User: The target is a tail fiber assembly protein from the Enterobacter cloacae complex. Its site mixes an exposed strand edge with aromatic, aliphatic and charged side chains. How can a minibinder satisfy all of these?

Target: MTRFQPDTLKICFDDKGVIRSYHADASRLYPLNLSVTEVNTADVPDGLNIYGEWMWNGEKIIPREFTRQEKIDQAEAHRSELIAAAGEKIAPLQDASDLGIATKMEADQLMAWKSYRVKLNRLVFTNEQEISWPSPPET

Starting binder: GLFEFILSKELRKLVKKLMKQVIKQLKKKKFKGGIAKAEIVLKTKNYEIKMTAIMKPSDPKNVYFNVKILDKKTGEEKILAFPYNLKNQ

Predicted structure:
Amino acid sequence: MTRFQPDTLKICFDDKGVIRSYHADASRLYPLNLSVTEVNTADVPDGLNIYGEWMWNGEKIIPREFTRQEKIDQAEAHRSELIAAAGEKIAPLQDASDLGIATKMEADQLMAWKSYRVKLNRLVFTNEQEISWPSPPET
Amino acid sequence: GLFEFILSKELRKLVKKLMKQVIKQLKKKKFKGGIAKAEIVLKTKNYEIKMTAIMKPSDPKNVYFNVKILDKKTGEEKILAFPYNLKNQ
């Protein structure tokens, strides 16, 4: 049993160092077949999560390196989510346009969301270059 | 198993049932790089359980569970975190 300070974050990691859980109160945390250590809260990176994106290297919490294929698959999944969300925005705007009752605001928004969705569909993920994600329209 | 000293008999049965359900959801996910994730929230009279299961496409037989259990009567929370090998189910 490891003694922990009350004002630290307790992190659980697997045999490859990948962080799988965490909590500030060690008495709440029940790791099974995982290692545990503590870190000062000032050293906890923004966006820490349990999704396998972060590692413990024995000294610090660092981002996990993803393979090229993993990065491509993540980008494809993200694009699919953004396209679906754009479709949700487009559908009622398109209905208003089709019925001939779209306001000027609605027509402008429809054009903006359709343009955004076209840009998403044209992204290429087979390169090792940084992905330039288009910004969604404001509303 | 390992949960005998942490969870009541009722909770162990519930957690195991939810694990089977979450694993079925994971098996339906496309294996793309990064992760596959499935999550179930169950709310009963006495408990609220949030179960998250994470799998990597490169190692689809190892699932990492994070199970948050709130006891509504006491307000106490437990977070179970463990690897699970699908060959041993």
């Amino acid at each position: 049993m490891t003694r922990f300070q009350p004002d630290t974050l307790k992190i659980c990691f697997d045999d490859k160092g990948v962080i799988r859980s965490y909590h500030a109160d060690a008495s709440r945390l029940y790791p099974l077949n995982l290692s545990v250590t503590e870190v000062n809260t000032a050293d906890v990176p923004d966006g820490l999560n349990i999704y396998g994106e972060w590692m413990w290297n024995g000294e610090k919490i660092i981002p996990r390196e993803f393979t090229r294929q993993e990065k491509i698959d993540q980008a494809e999944a993200h694009r699919s989510e953004l396209i679906a969300a754009a479709g949700e925005k487009i559908a009622p705007l398109q209905d208003a346009s089709d019925l001939g009752i779209a306001t000027k605001m609605e027509a402008d928004q429809l054009m903006a969301w359709k343009s955004y969705r076209v840009k998403l569909n044209r992204l290429v993920f087979t390169n090792e270059q940084e992905i330039s994600w288009p910004s969604p329209p404001e509303t | 198993g390992l949960f005998e000293f942490i969870l009541s008999k009722e909770l162990r049965k519930l957690v195991k049932k939810l694990m089977k359900q979450v694993i079925k959801q994971l098996k339906k996910k496309k294996f793309k790089g990064g992760i596959a994730k499935a999550e179930i929230v169950l709310k009963t009279k006495n408990y609220e359980i949030k179960m998250t299961a994470i799998m990597k496409p490169s190692d689809p037989k190892n699932v990492y569970f994070n199970v948050k259990i709130l006891d509504k009567k006491t307000g106490e929370e437990k977070i179970l975190a463990f690897p699970y090998n699908l060959k041993n189910q």

Advisor: Every structure and outcome here is a computed prediction, not a measurement. The binder's fourth strand pairs with that edge, I79 and A81 making backbone hydrogen bonds to target R28, Y30 and L32. Binder Y64 meets target D14 and R20, while binder I35, K37 and I54 surround target Y51. Each mutant is compared with its parent, the best binder so far.

User: What is the expected effect of I to P at position 6 with I to T at position 35?

Advisor: They are expected to enhance binding, and both carry forward. In the binder's loops, P6 keeps the contact with target Y30, while T35 nearly loses target Y51. Binder E4 and F5 replace L2 against target L32, and F5 also reaches Y30. Proline may favor this arrangement by restricting the backbone, but neither replacement is tested alone.

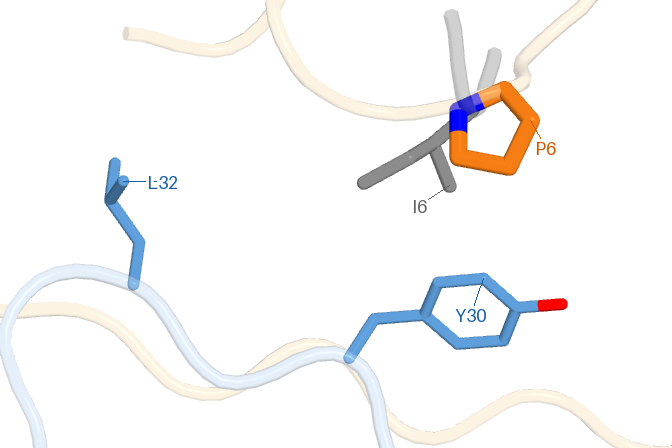
I to P at position 6 beside target Y30 and L32, with the old side chain gray, the new one orange and target residues blue. In every panel, a dashed line is a polar contact in that particular model; the text counts only contacts that most of the models share.

User: How does predicted affinity change with Y to D at position 64 and E to Q at position 77?

Advisor: It falls sharply, leaving no reliable pose. The parent's Y64, on the third strand, lies against target D14 and R20, whereas its E77 only grazes the target. Aspartate may lose that packing and repel D14.

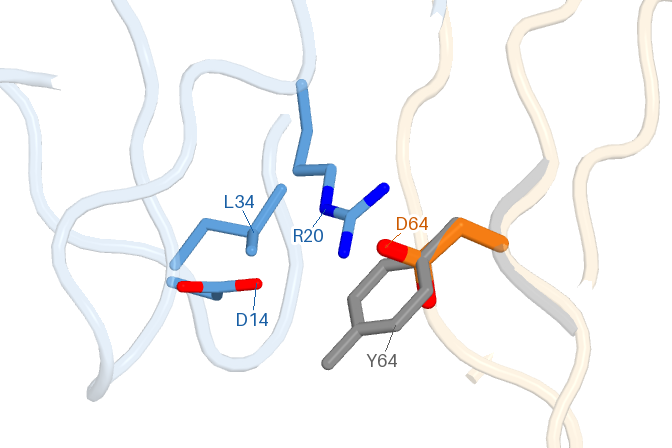
Y to D at position 64, overlaid on the parent's pose near target D14 and R20.

User: Should E to R at position 4 and K to E at position 78 go into affinity maturation?

Advisor: No; they seem to undermine predicted binding severely. Binder E4 and K78 rest on target L32 and Y30, respectively. Both charges reverse, but those contacts do not explain the loss.

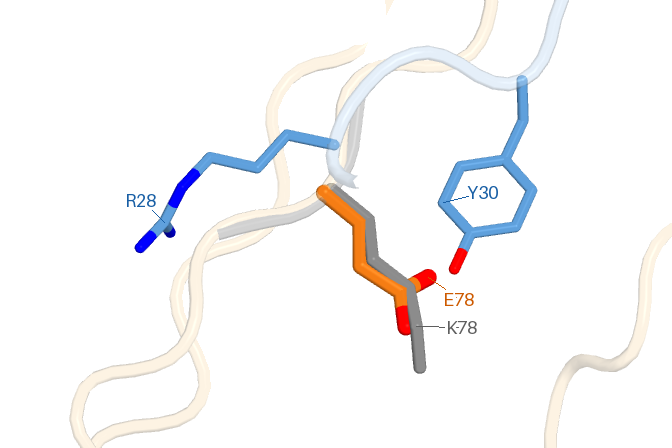
K to E at position 78, overlaid on the parent's pose near target R28 and Y30.

User: With Y to F at position 64 and E to K at position 77, is there more or less affinity?

Advisor: Far less is predicted, and the placement is uncertain. Phenylalanine lacks the hydroxyl available to target D14, and lysine may repel target R28. Either could be responsible.

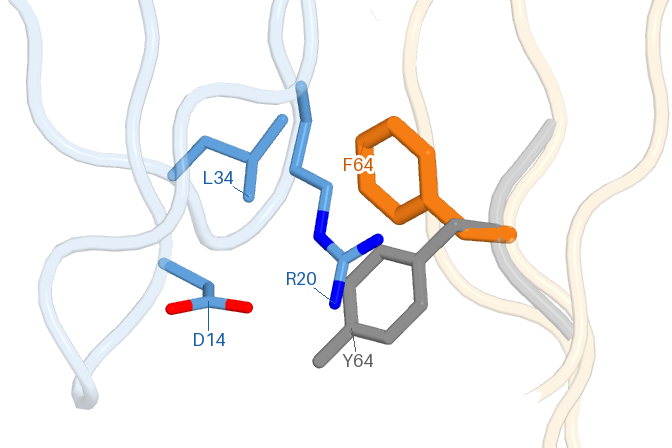
Y to F at position 64, overlaid on the parent's pose near target D14 and R20.

User: What should I expect from F to L at position 5 and P to E at position 83?

Advisor: Binding is expected to stay about the same, so the parent stays. Leucine only brushes target Y30 and L32, glutamate loses proline's contact with target N33, and binder Y64 slips off target D14. These contacts appear to have some slack.

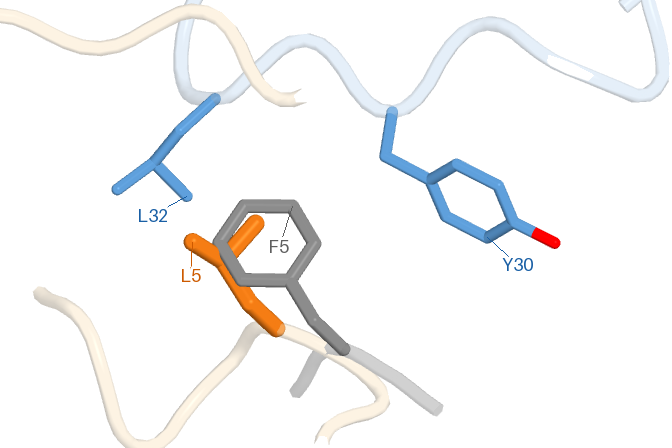
F to L at position 5 beside target Y30 and L32.

User: Describe the change from E to F at position 77 and K to M at position 78.

Advisor: Predicted affinity rises, making this the parent. Where glutamate hardly reached, F77 lies against target H23 and R28, with a backbone hydrogen bond to R28. M78 keeps lysine's contact with target Y30, and binder E76 gains a salt bridge to R28. Together, these nonpolar side chains probably cover the target's strand better.

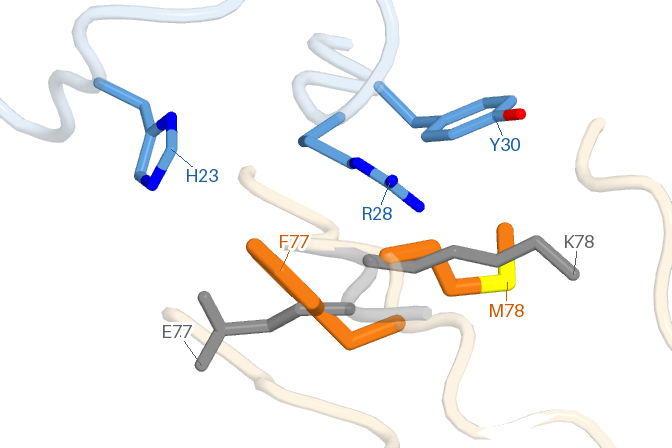
E to F at position 77 and K to M at position 78 beside target H23, R28 and Y30.

User: Are T to V at position 35 and L to K at position 80 worth adopting?

Advisor: No; modelled binding suffers greatly, with no dependable pose. The parent's T35 contributes little contact, but its L80 sits on target Y30, where a charge may be unwelcome.

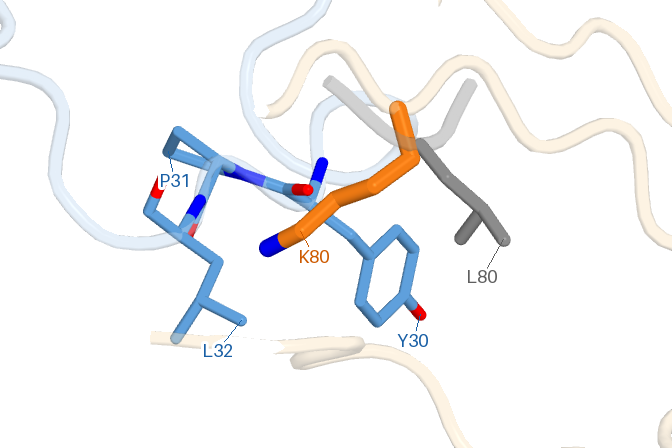
L to K at position 80, overlaid on the parent's pose near target Y30, P31 and L32.

User: How does affinity compare after E to D at position 76 and M to Y at position 78?

Advisor: The mutant is predicted to retain far less. The shorter aspartate may miss the salt bridge to target R28, and tyrosine may crowd target Y30 where flexible methionine fits.

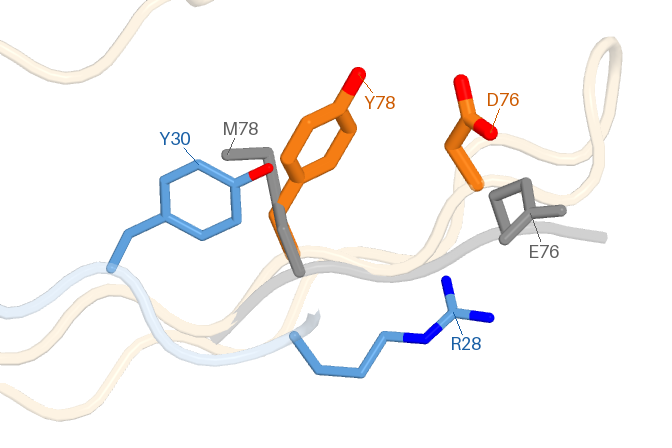
E to D at position 76 and M to Y at position 78, overlaid on the parent's pose near target R28 and Y30.

User: What is the expected effect of Y to D at position 64 with L to I at position 80?

Advisor: They are expected to diminish binding. D64 gains a salt bridge to target R20 but loses tyrosine's packing and hydrogen bond with target D14, while I80 largely withdraws from target Y30. The new charge pair apparently cannot repay those losses.

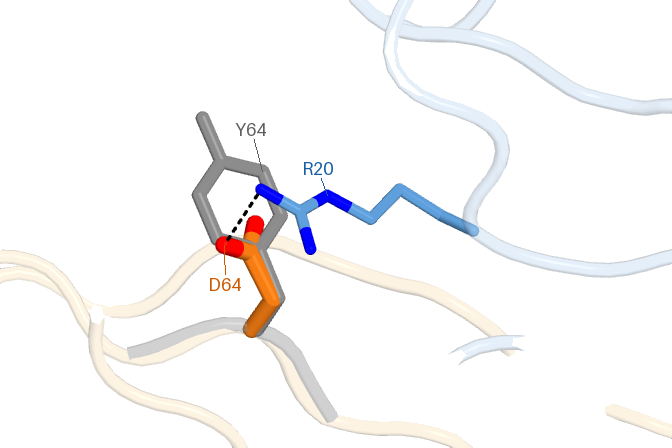
Y to D at position 64 beside target R20, with the parent overlaid on the new pose.

User: Describe the change from T to W at position 35 and I to W at position 79.

Advisor: Predicted affinity falls steeply, and no convincing complex emerges. Binder I79 fits against target H23 and L29 within the strand pairing, which tryptophan's bulk could disrupt. W35 may also contribute.

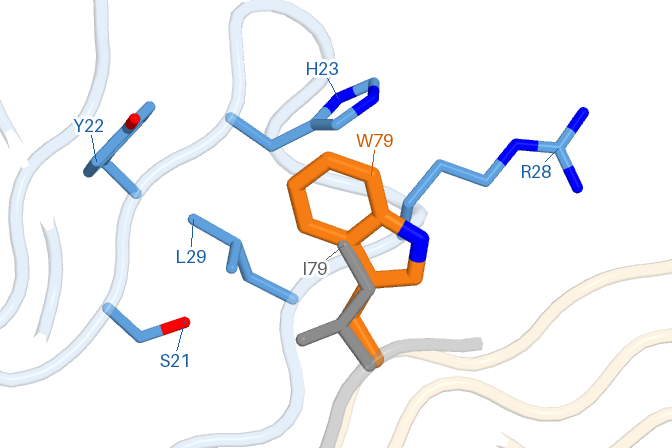
I to W at position 79, overlaid on the parent's pose near target H23, R28 and L29.

User: Should I to L at position 54 and L to P at position 80 go forward?

Advisor: No; they appear very damaging to predicted binding. Proline replaces a leucine on target Y30 and suits strands poorly, so it may distort the neighboring backbone bonds. Reshaping the second strand's contact with target Y51 could matter too.

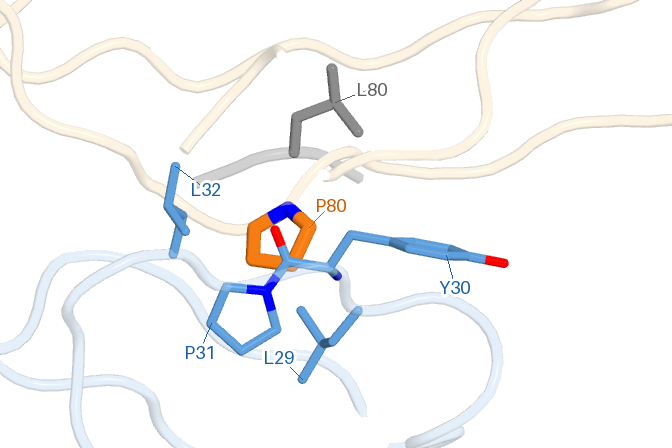
L to P at position 80, overlaid on the parent's pose near target L29, Y30 and L32.

User: Do E to Q at position 76 and I to L at position 79 leave more or less affinity?

Advisor: Much less, by prediction, with no settled pose. Neutral glutamine cannot keep the salt bridge to target R28, and leucine's different branching may fit target H23 and L29 poorly.

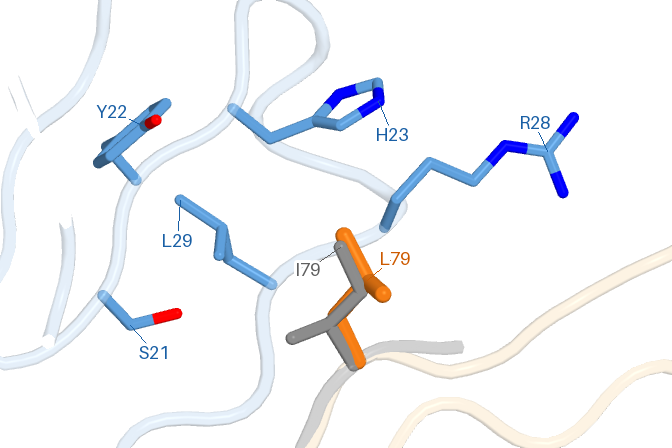
I to L at position 79, overlaid on the parent's pose near target H23, R28 and L29.

User: What should I expect from E to D at position 76 with I to V at position 79?

Advisor: Binding is expected to weaken greatly. Each side chain loses a carbon, perhaps leaving aspartate short of target R28 and valine loose against target H23 and L29. Their shares cannot be separated.

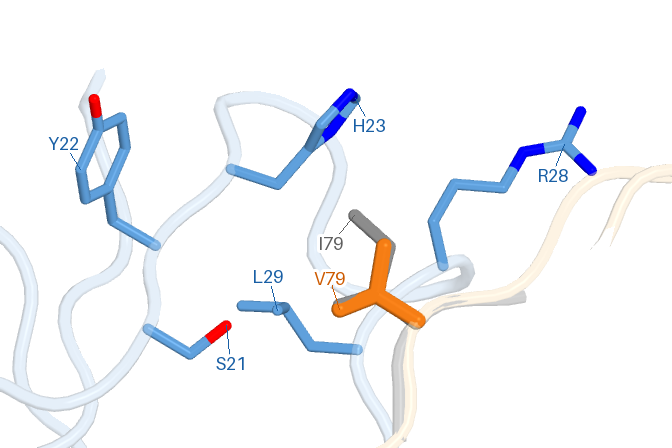
I to V at position 79, overlaid on the parent's pose near target H23, R28 and L29.

User: How does affinity change with G to W at position 1 and Y to E at position 64?

Advisor: Predicted affinity drops heavily. W1, like glycine, only skims target L32. E64 still meets target R20 but loses target D14, possibly through repulsion. Binder E4 and F5 also leave L32, and binder P83 leaves target N33.

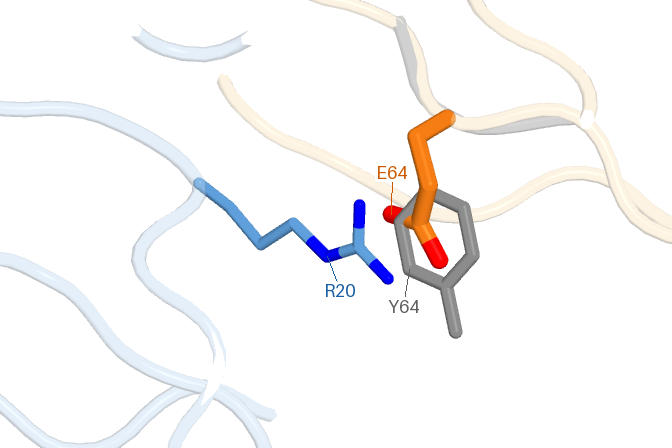
Y to E at position 64 beside target R20, with the parent overlaid on the new pose.

User: Do L to F at position 80 and A to W at position 81 belong in affinity maturation?

Advisor: No; computed binding is far weaker, and the pose is unresolved. Binder L80 rests on target Y30, and binder A81 bonds to the backbone of target Y30 and L32. Larger rings may force the strands apart.

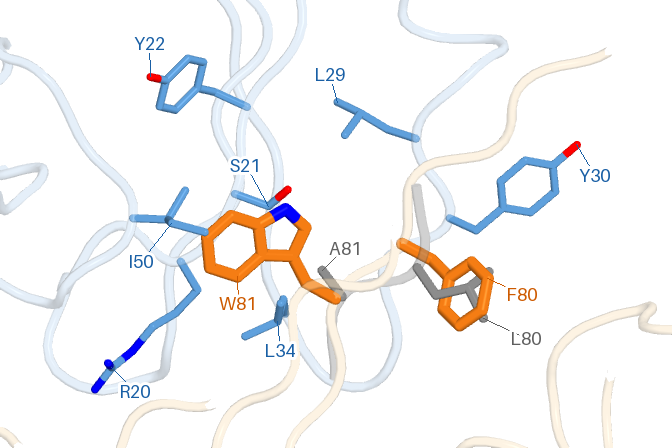
L to F at position 80 and A to W at position 81, overlaid on the parent's pose near target L29, Y30 and L34.

User: With T to I at position 35 and K to E at position 56, is there more or less affinity?

Advisor: The mutant is predicted to hold more, and both replacements are kept. The loop lysine sat near the like charges of target R20 and R64; glutamate forms salt bridges with both. Restored I35 packs against target Y51, G52 and E53, while binder F31 and P57 reach target A77 and D73 in a helix. Charge matching and packing may both help.

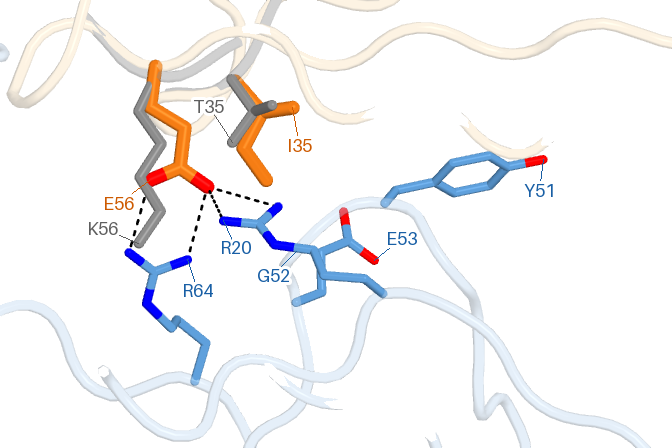
T to I at position 35 and K to E at position 56 near target R20, Y51 and R64, with the parent overlaid on the new pose.

User: Which design is best overall?

Advisor: That last mutant, predicted to bind far better than the start through a confidently modelled interface. It differs by P6, E56, F77 and M78.

Final binder: GLFEFPLSKELRKLVKKLMKQVIKQLKKKKFKGGIAKAEIVLKTKNYEIKMTAIMEPSDPKNVYFNVKILDKKTGEFMILAFPYNLKNQ

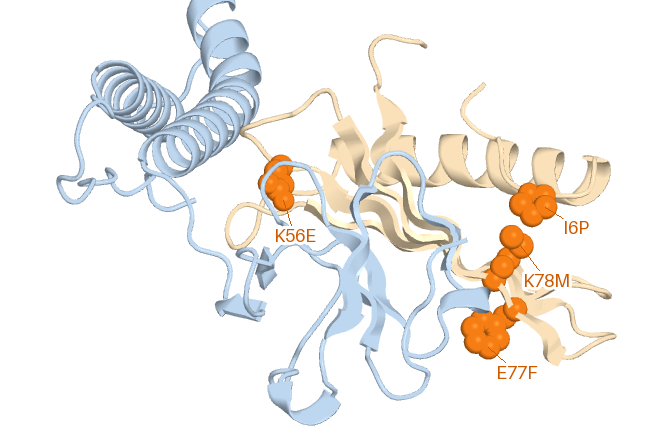
The final complex, with the target pale blue, the binder pale orange and side chains that differ from the start as orange spheres.

User: What does this target want from a binder?

Advisor: The predictions favor a strand paired with target R28 to L32, carrying an aromatic at 77, flexible methionine at 78, isoleucine at 79, leucine at 80 and small alanine at 81. They favor glutamates at binder 56 and 76 facing the target's arginines, and tyrosine at 64 against target D14 and R20. Around these, binder P6 covers target Y30, and binder I35 and I54 cover target Y51.

They disfavor acids at binder 64, a positive charge at 56, lysine or proline at 80, and large rings from 78 to 81. Because replacements come in pairs, each single-position preference remains an inference.